# Editing a minibinder against a carrier domain-containing protein

The target is a carrier domain-containing protein from Alteromonadales, possibly a single domain of it.

Target sequence: MINEELLQGFFCDFLIARGISISKKNINHFNFTGSGSIDSFEILSMIMELEMLTNIHLSPDELMDENNATVGGLIETLLRKQ

Starting binder: SPERERELRKLERELAGHIAPKAKAEPRLAEIRGLKGDGDPVIREAEEFVEHYIELVEWLMPMLRRRIAELQ

This is the structural model for those sequences.
């Protein structure tokens, strides 16, 4: 069972493990493409780990959607697809 | 500017860093597809993992090229 709280926890844990201080209050606004805080290898890791956690496939077209460039937007997409 | 130069070099290193792993993954996928394991879920999972890895890198590399072009 996947819900918003579980997904927010995943992203917080992923970012904290990489030295990025962020709380569940602020996680939805985190931007993967504009922040410069994580690189393309880390984005690749994040997507693959997320897909293993959720069993939901994210196509390149979905990843290119600007709404999905933030954690909040990506969570919304994942919840809609489950 | 020095900041633009640093970002450009960082992006170029990232782009170059994806080349060799992607080049290794493509023949590895062909190797997995040639394995005798009719319906074996472990082999299918390995195939799907490598397929998805290549798909993601094929999305990431053009994105990096575009960002590099924007900074030049």
């Amino acid at each position: 069972m996947i819900n918003e709280e579980l997904l927010q926890g995943f992203f917080c844990d992923f970012l904290i493990a990489r030295g990025i201080s962020i709380s569940k209050k602020n996680i939805n606004h985190f931007n993967f493409t504009g922040s410069g805080s994580i690189d393309s290898f880390e984005i690749l890791s994040m997507i693959m780990e997320l897909e293993m956690l959720t069993n939901i496939h994210l196509s390149p077209d979905e990843l290119m959607d600007e709404n999905n460039a933030t954690v909040g937007g990506l969570i919304e997409t994942l919840l809609r697809k489950q | 500017s020095p900041e633009r130069e640093r970002e450009l070099r960082k992006l170029e290193r990232e782009l170059a860093g994806h080349i060799a792993p992607k080049a290794k993954a493509e023949p590895r996928l062909a190797e997995i597809r040639g394995l005798k394991g009719d319906g074996d879920p472990v082999i299918r999972e390995a195939e799907e993992f490598v397929e998805h890895y290549i798909e993601l890198v094929e999305w990431l590399m053009p994105m990096l090229r575009r960002r590099i072009a924007e900074l030049q």

All structures, and every verdict on whether an edit helps, harms or preserves binding, are computed rather than measured.

## Trial 1

What does H18L+W59I+R67Y do to the starting binder?

It is predicted to weaken binding greatly. Beforehand, binder H18 hydrogen-bonds to target S40 and rests against F41, while binder W59 covers target I43, P60, L63 and M64. Binder R67 has no lasting contact. The variant cannot be placed reliably, but losing a hydrogen-bonding group and a broad ring may both contribute.

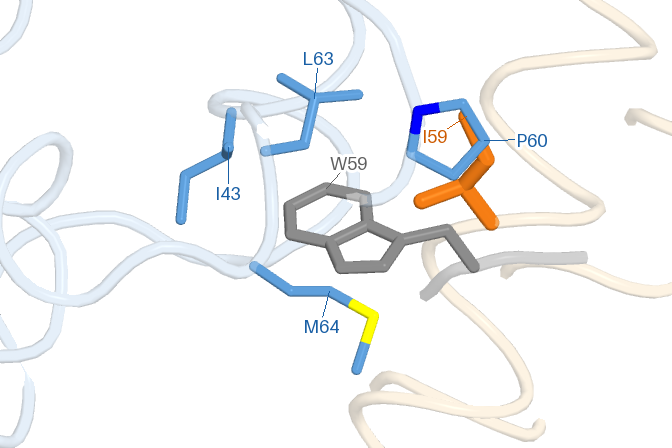
W59I beside target I43, P60, L63 and M64, with the old side chain gray, the new one orange and target residues blue. Dashes in these pictures mark polar contacts in a single prediction; a bond that most other predictions lack is treated as absent in the text.

## Trial 2

How does G17E fare in the binder's first helix?

It ranks worse. Binder G17 only grazes target F41. The new arrangement is uncertain, though a charged carboxylate may be a poor neighbor for that nonpolar ring.

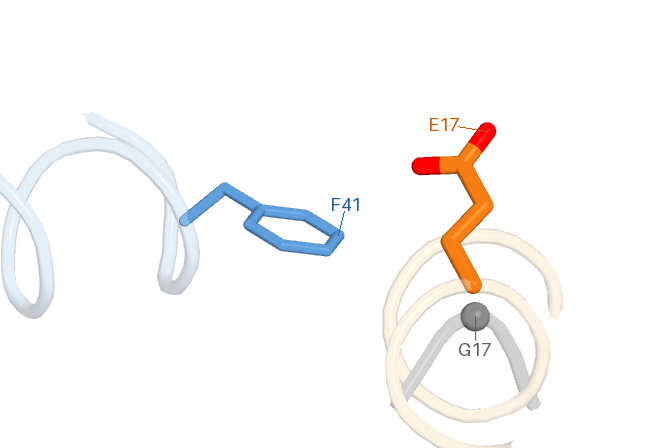
G17E near target F41.

## Trial 3

What follows from Y53L+E55H+L60A in the second helix?

The modelled interaction gets much weaker. Originally, binder Y53 meets target L44 and M48, binder E55 meets target P60, and binder L60 meets target L44. No dependable pose emerges. Smaller side chains may leave L44 poorly covered, but no edit is isolated.

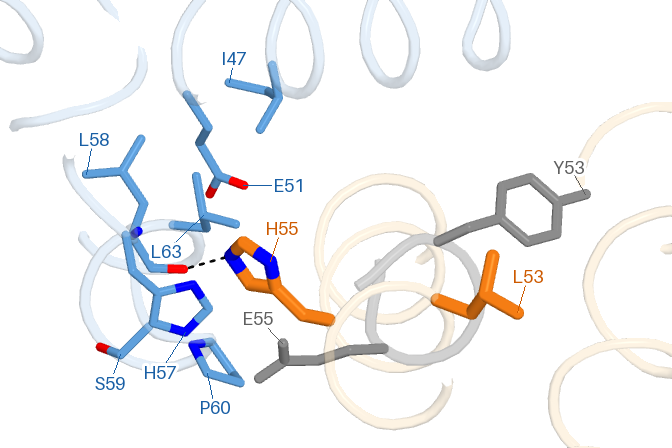
E55H and Y53L with target residues including I47, E51, H57 and P60.

## Trial 4

How does K10Q+E14Q+R67P affect the complex?

It is predicted to destabilize it. Binder E14 lies against target D39 and hydrogen-bonds to the side chain and backbone of S40, whereas binder K10 and R67 lack steady partners. The new contacts are unclear, but proline could disturb the second helix without touching the target.

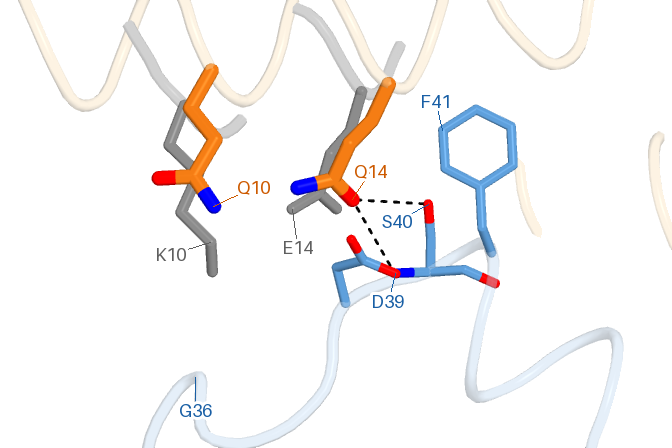
E14Q and K10Q with target G36, D39, S40 and F41.

## Trial 5

Where does E14Y+H18S+W59F rank?

It ranks far worse. Both binder residues that hydrogen-bond to target S40 are replaced, and the ring over target I43, L63 and M64 shrinks. Either change could matter, and the variant's placement is too uncertain to say more.

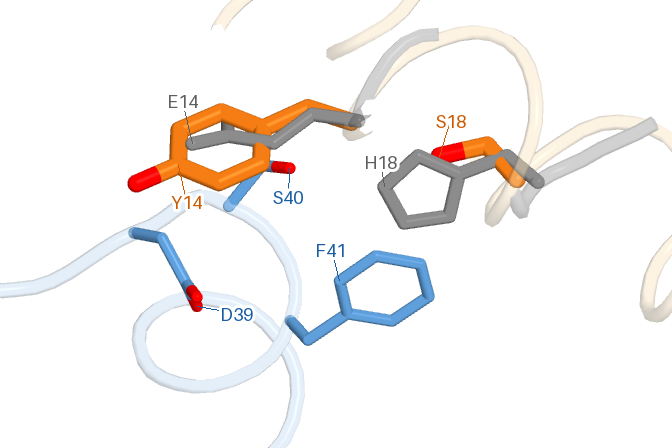
E14Y and H18S, laid onto the earlier design's pose, near target D39, S40 and F41.

## Trial 6

What happens with H18Q alone?

The edit is predicted to weaken binding. Glutamine could in principle keep histidine's hydrogen bond to target S40, yet no convincing pose results. In this binder, the more rigid ring may sit better against target F41.

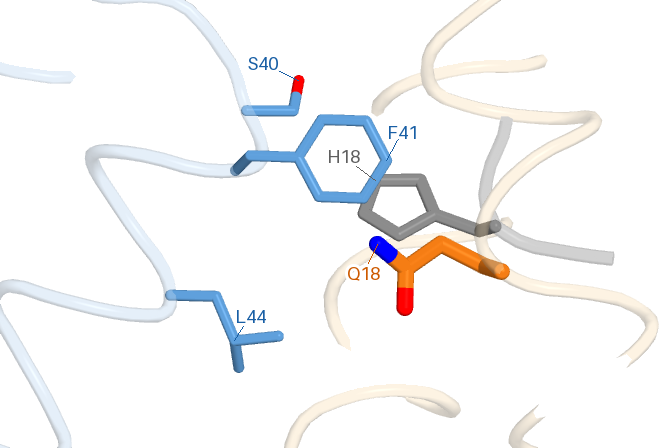
H18Q beside target S40, F41 and L44.

## Trial 7

What does the charge reversal K24E do?

It ranks better and is carried forward. Neither lysine nor glutamate at this first-helix position steadily touches the target, so contacts do not explain the gain.

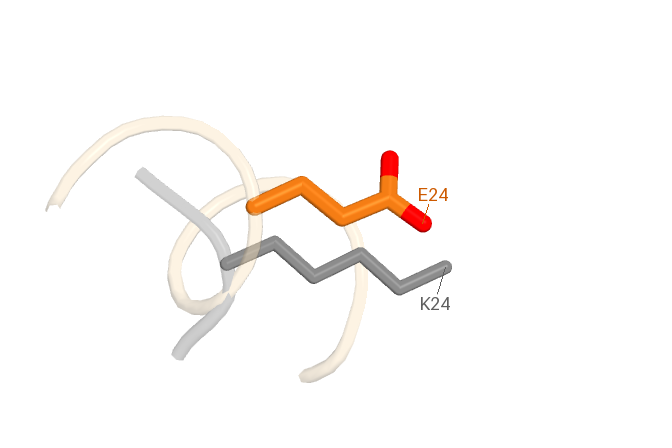
K24E, with no target residue close enough to be drawn.

## Trial 8

How does H18Q fare with K24E in place?

It ranks far worse than the best design so far. Histidine still engages target S40 and F41, while the glutamine variant again lacks a reliable placement. K24E evidently does not make this swap tolerable.

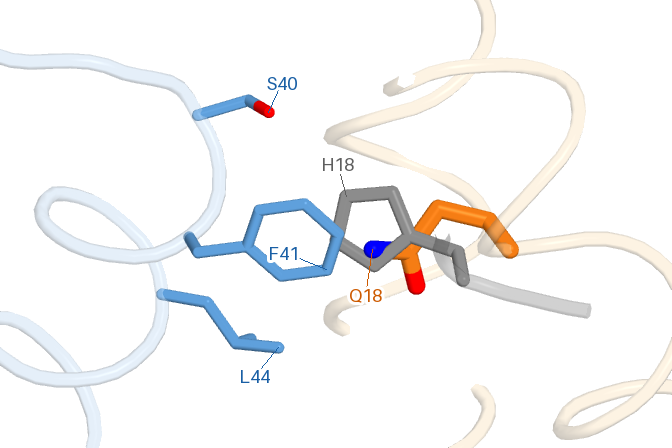
H18Q with target S40, F41 and L44.

## Trial 9

What is the effect of E14Q by itself?

Predicted binding stays about the same, and the binder keeps E14. Glutamine preserves the hydrogen bonds to target S40 and removes a like charge beside target D39, but loses contact with F41. Elsewhere, binder W59 trades target P60 for I43, among other shifts. Hydrogen bonding seems to matter more than charge here, which suggests that the loss in trial 4 involves the other edits.

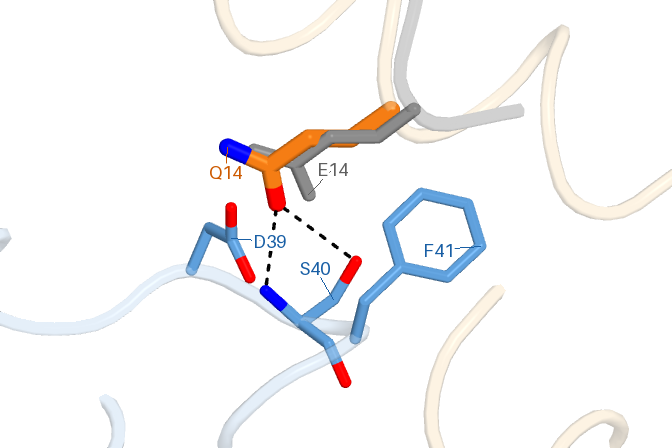
E14Q beside target D39, S40 and F41.

## Trial 10

What comes of P62E in the second helix?

It is predicted to stabilize the complex greatly, and joins K24E in the best design so far. Neither residue at position 62 holds a steady target contact here. However, binder W59 and L60 gain packing against target I43, and binder H18 against target S40, while some contacts with target L44, M48 and M52 disappear. Proline cannot donate a backbone hydrogen bond, so replacing it may regularize the helix and seat its neighbors better.

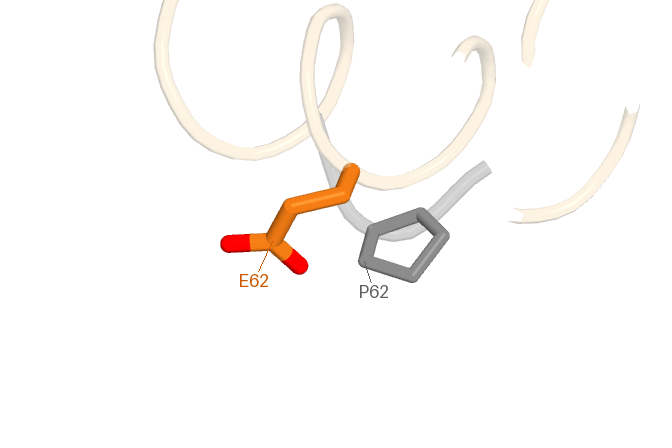
P62E, with no target residue within drawing range.

## Trial 11

How does the interaction respond to E14P+L56P+L60A?

The modelled interaction gets much weaker. The edits remove the binder's E14 side chain from target S40, its L56 from target L44 and I47, and its L60 from target S40, I43 and L44. The resulting pose is unresolved. A proline in each helix probably compounds the loss of these side chains.

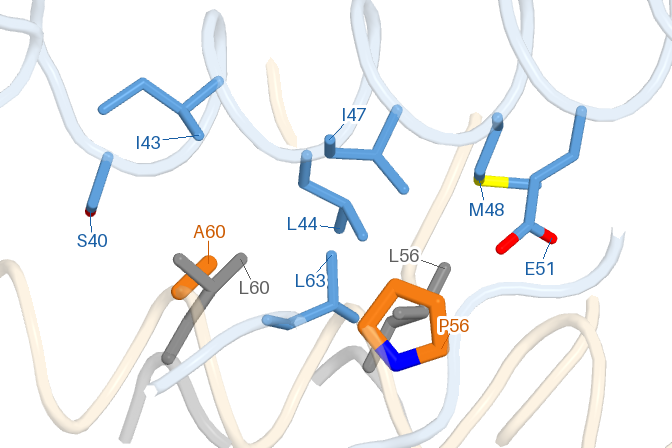
L56P and L60A with target residues including S40, I43, L44 and I47.

## Trial 12

What does G17V+W59H+R66F do?

It is predicted to destabilize the complex severely. Binder G17 and R66 only brush target F41 and M64 respectively, whereas binder W59 lies against target I43, L63 and M64. The smaller, more polar histidine is a plausible cause, but the edits are not separated and the new contacts are uncertain.

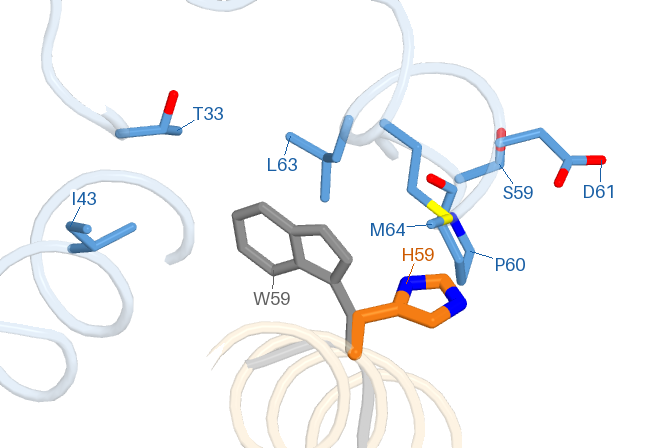
W59H, laid onto the earlier design's pose, with target residues including I43, L63 and M64.

## Trial 13

Where does G17Y+H52Y+W59L rank?

It ranks far worse. Binder Y17 reaches target F41. Binder Y52 adds packing against target I47 and M48, and exchanges histidine's hydrogen bond to target E51 for one to the L58 backbone. Binder L59 touches target P60, L63 and M64 but no longer I43. The lost contacts may outweigh the new ones, so added packing alone is a poor guide to predicted binding.

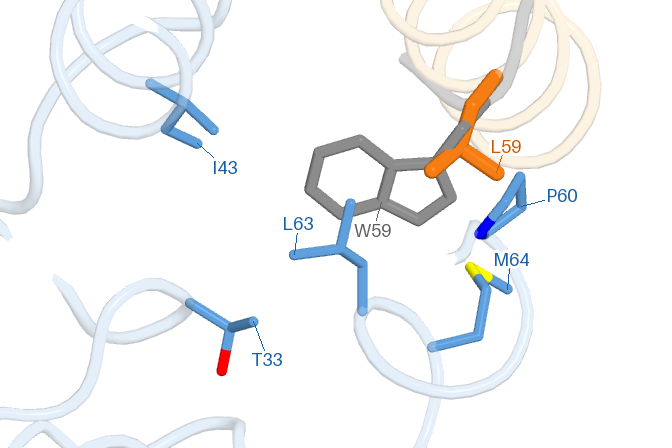
W59L with target T33, I43, P60, L63 and M64.

## Trial 14

What results from E55R+L60S+R66Y?

The combination is predicted to weaken binding sharply. Beforehand, binder E55 rests on target P60, binder L60 on target S40, I43 and L44, and binder R66 skims target M64. No trustworthy pose follows. Small, polar serine probably suits the I43 and L44 surface poorly, though the other edits may contribute.

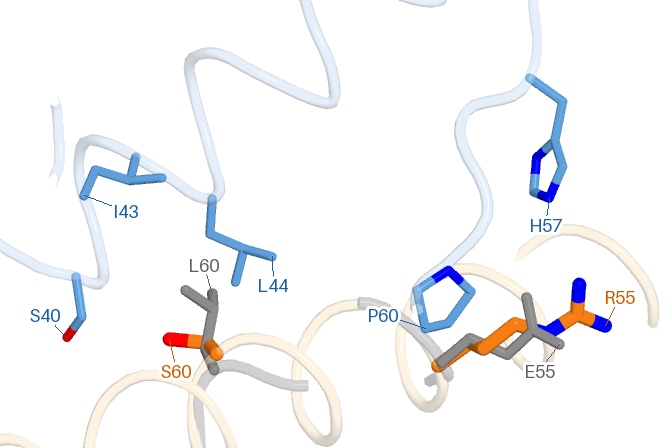
L60S and E55R with target S40, I43, L44, H57 and P60.

## Trial 15

How does K10R+H18Q+P21L fare in the first helix?

It is predicted to strengthen binding, and all three edits are kept. Binder L21 packs against target F41, where proline had no steady contact, and binder R10 now just reaches target G36. Binder Q18 retains histidine's hydrogen bond to target S40 and its packing with S40 and F41. Better cover for F41 and a more regular helix may explain the gain, but no single edit can be credited.

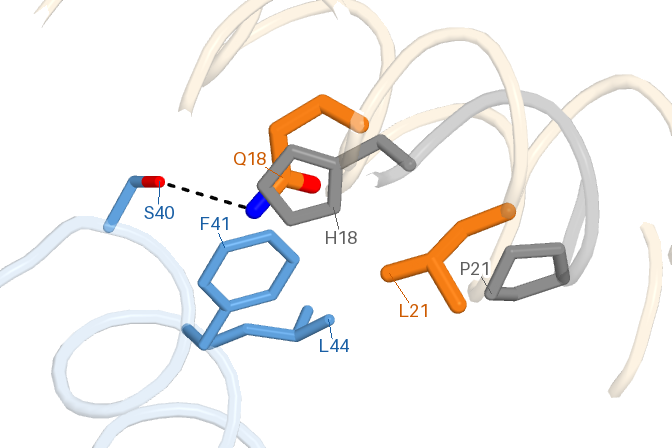
H18Q and P21L beside target S40, F41 and L44.

## Trial 16

What does the reversal Q18H do now?

The modelled interaction is essentially unchanged, so Q18 stays. Histidine makes the same contacts with target S40 and F41, although binder W59 loses target F32 and binder L60 loses target S40. Glutamine is therefore unlikely to drive the previous gain. Its cost in trials 6 and 8 apparently depends on the rest of the binder.

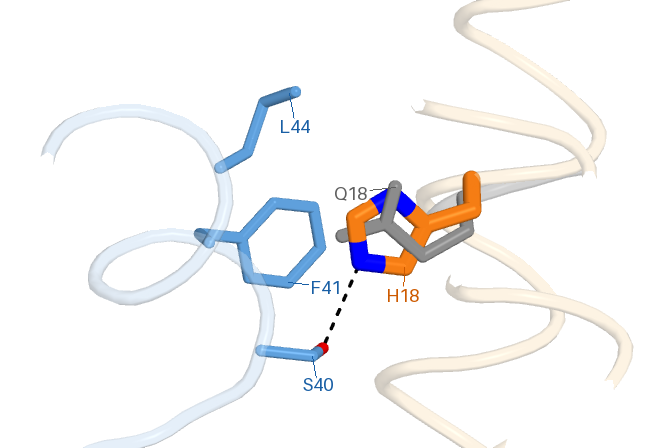
Q18H beside target S40, F41 and L44.

## The final design

The best design overall comes from trial 15. It carries K10R+H18Q+P21L+K24E+P62E and ranks far better than the start, with a confidently predicted interface.

Final binder: SPERERELRRLERELAGQIALKAEAEPRLAEIRGLKGDGDPVIREAEEFVEHYIELVEWLMEMLRRRIAELQ

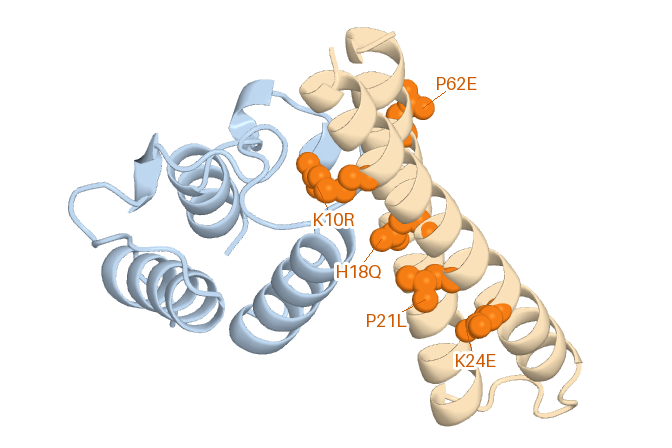
The whole final complex, with the target pale blue, the binder pale orange and side chains that differ from the start as orange spheres.

## What this target wants

On the binder's first helix, the predictions favor hydrogen-bonding partners for target S40: glutamate or glutamine at 14, and histidine at 18, where glutamine does equally well only in the final background. Leucine at 21 offers nonpolar cover for target F41.

On the second helix, they favor large hydrophobic side chains. Binder F49, Y53, L56 and L60 together cover target I43, L44, I47 and M48. Binder W59 spans target F32, I43, I47, L63 and M64, and hydrogen-bonds to the L63 backbone. Around this core, binder H52 and R67 hydrogen-bond to target E51 and the T33 backbone respectively, and binder E62 now touches target M64.

The predictions disfavor glutamate at binder position 17 and proline at 62. They also disfavor designs that shrink binder W59 or L60 or add helical prolines, although those edits appear only in combination with others.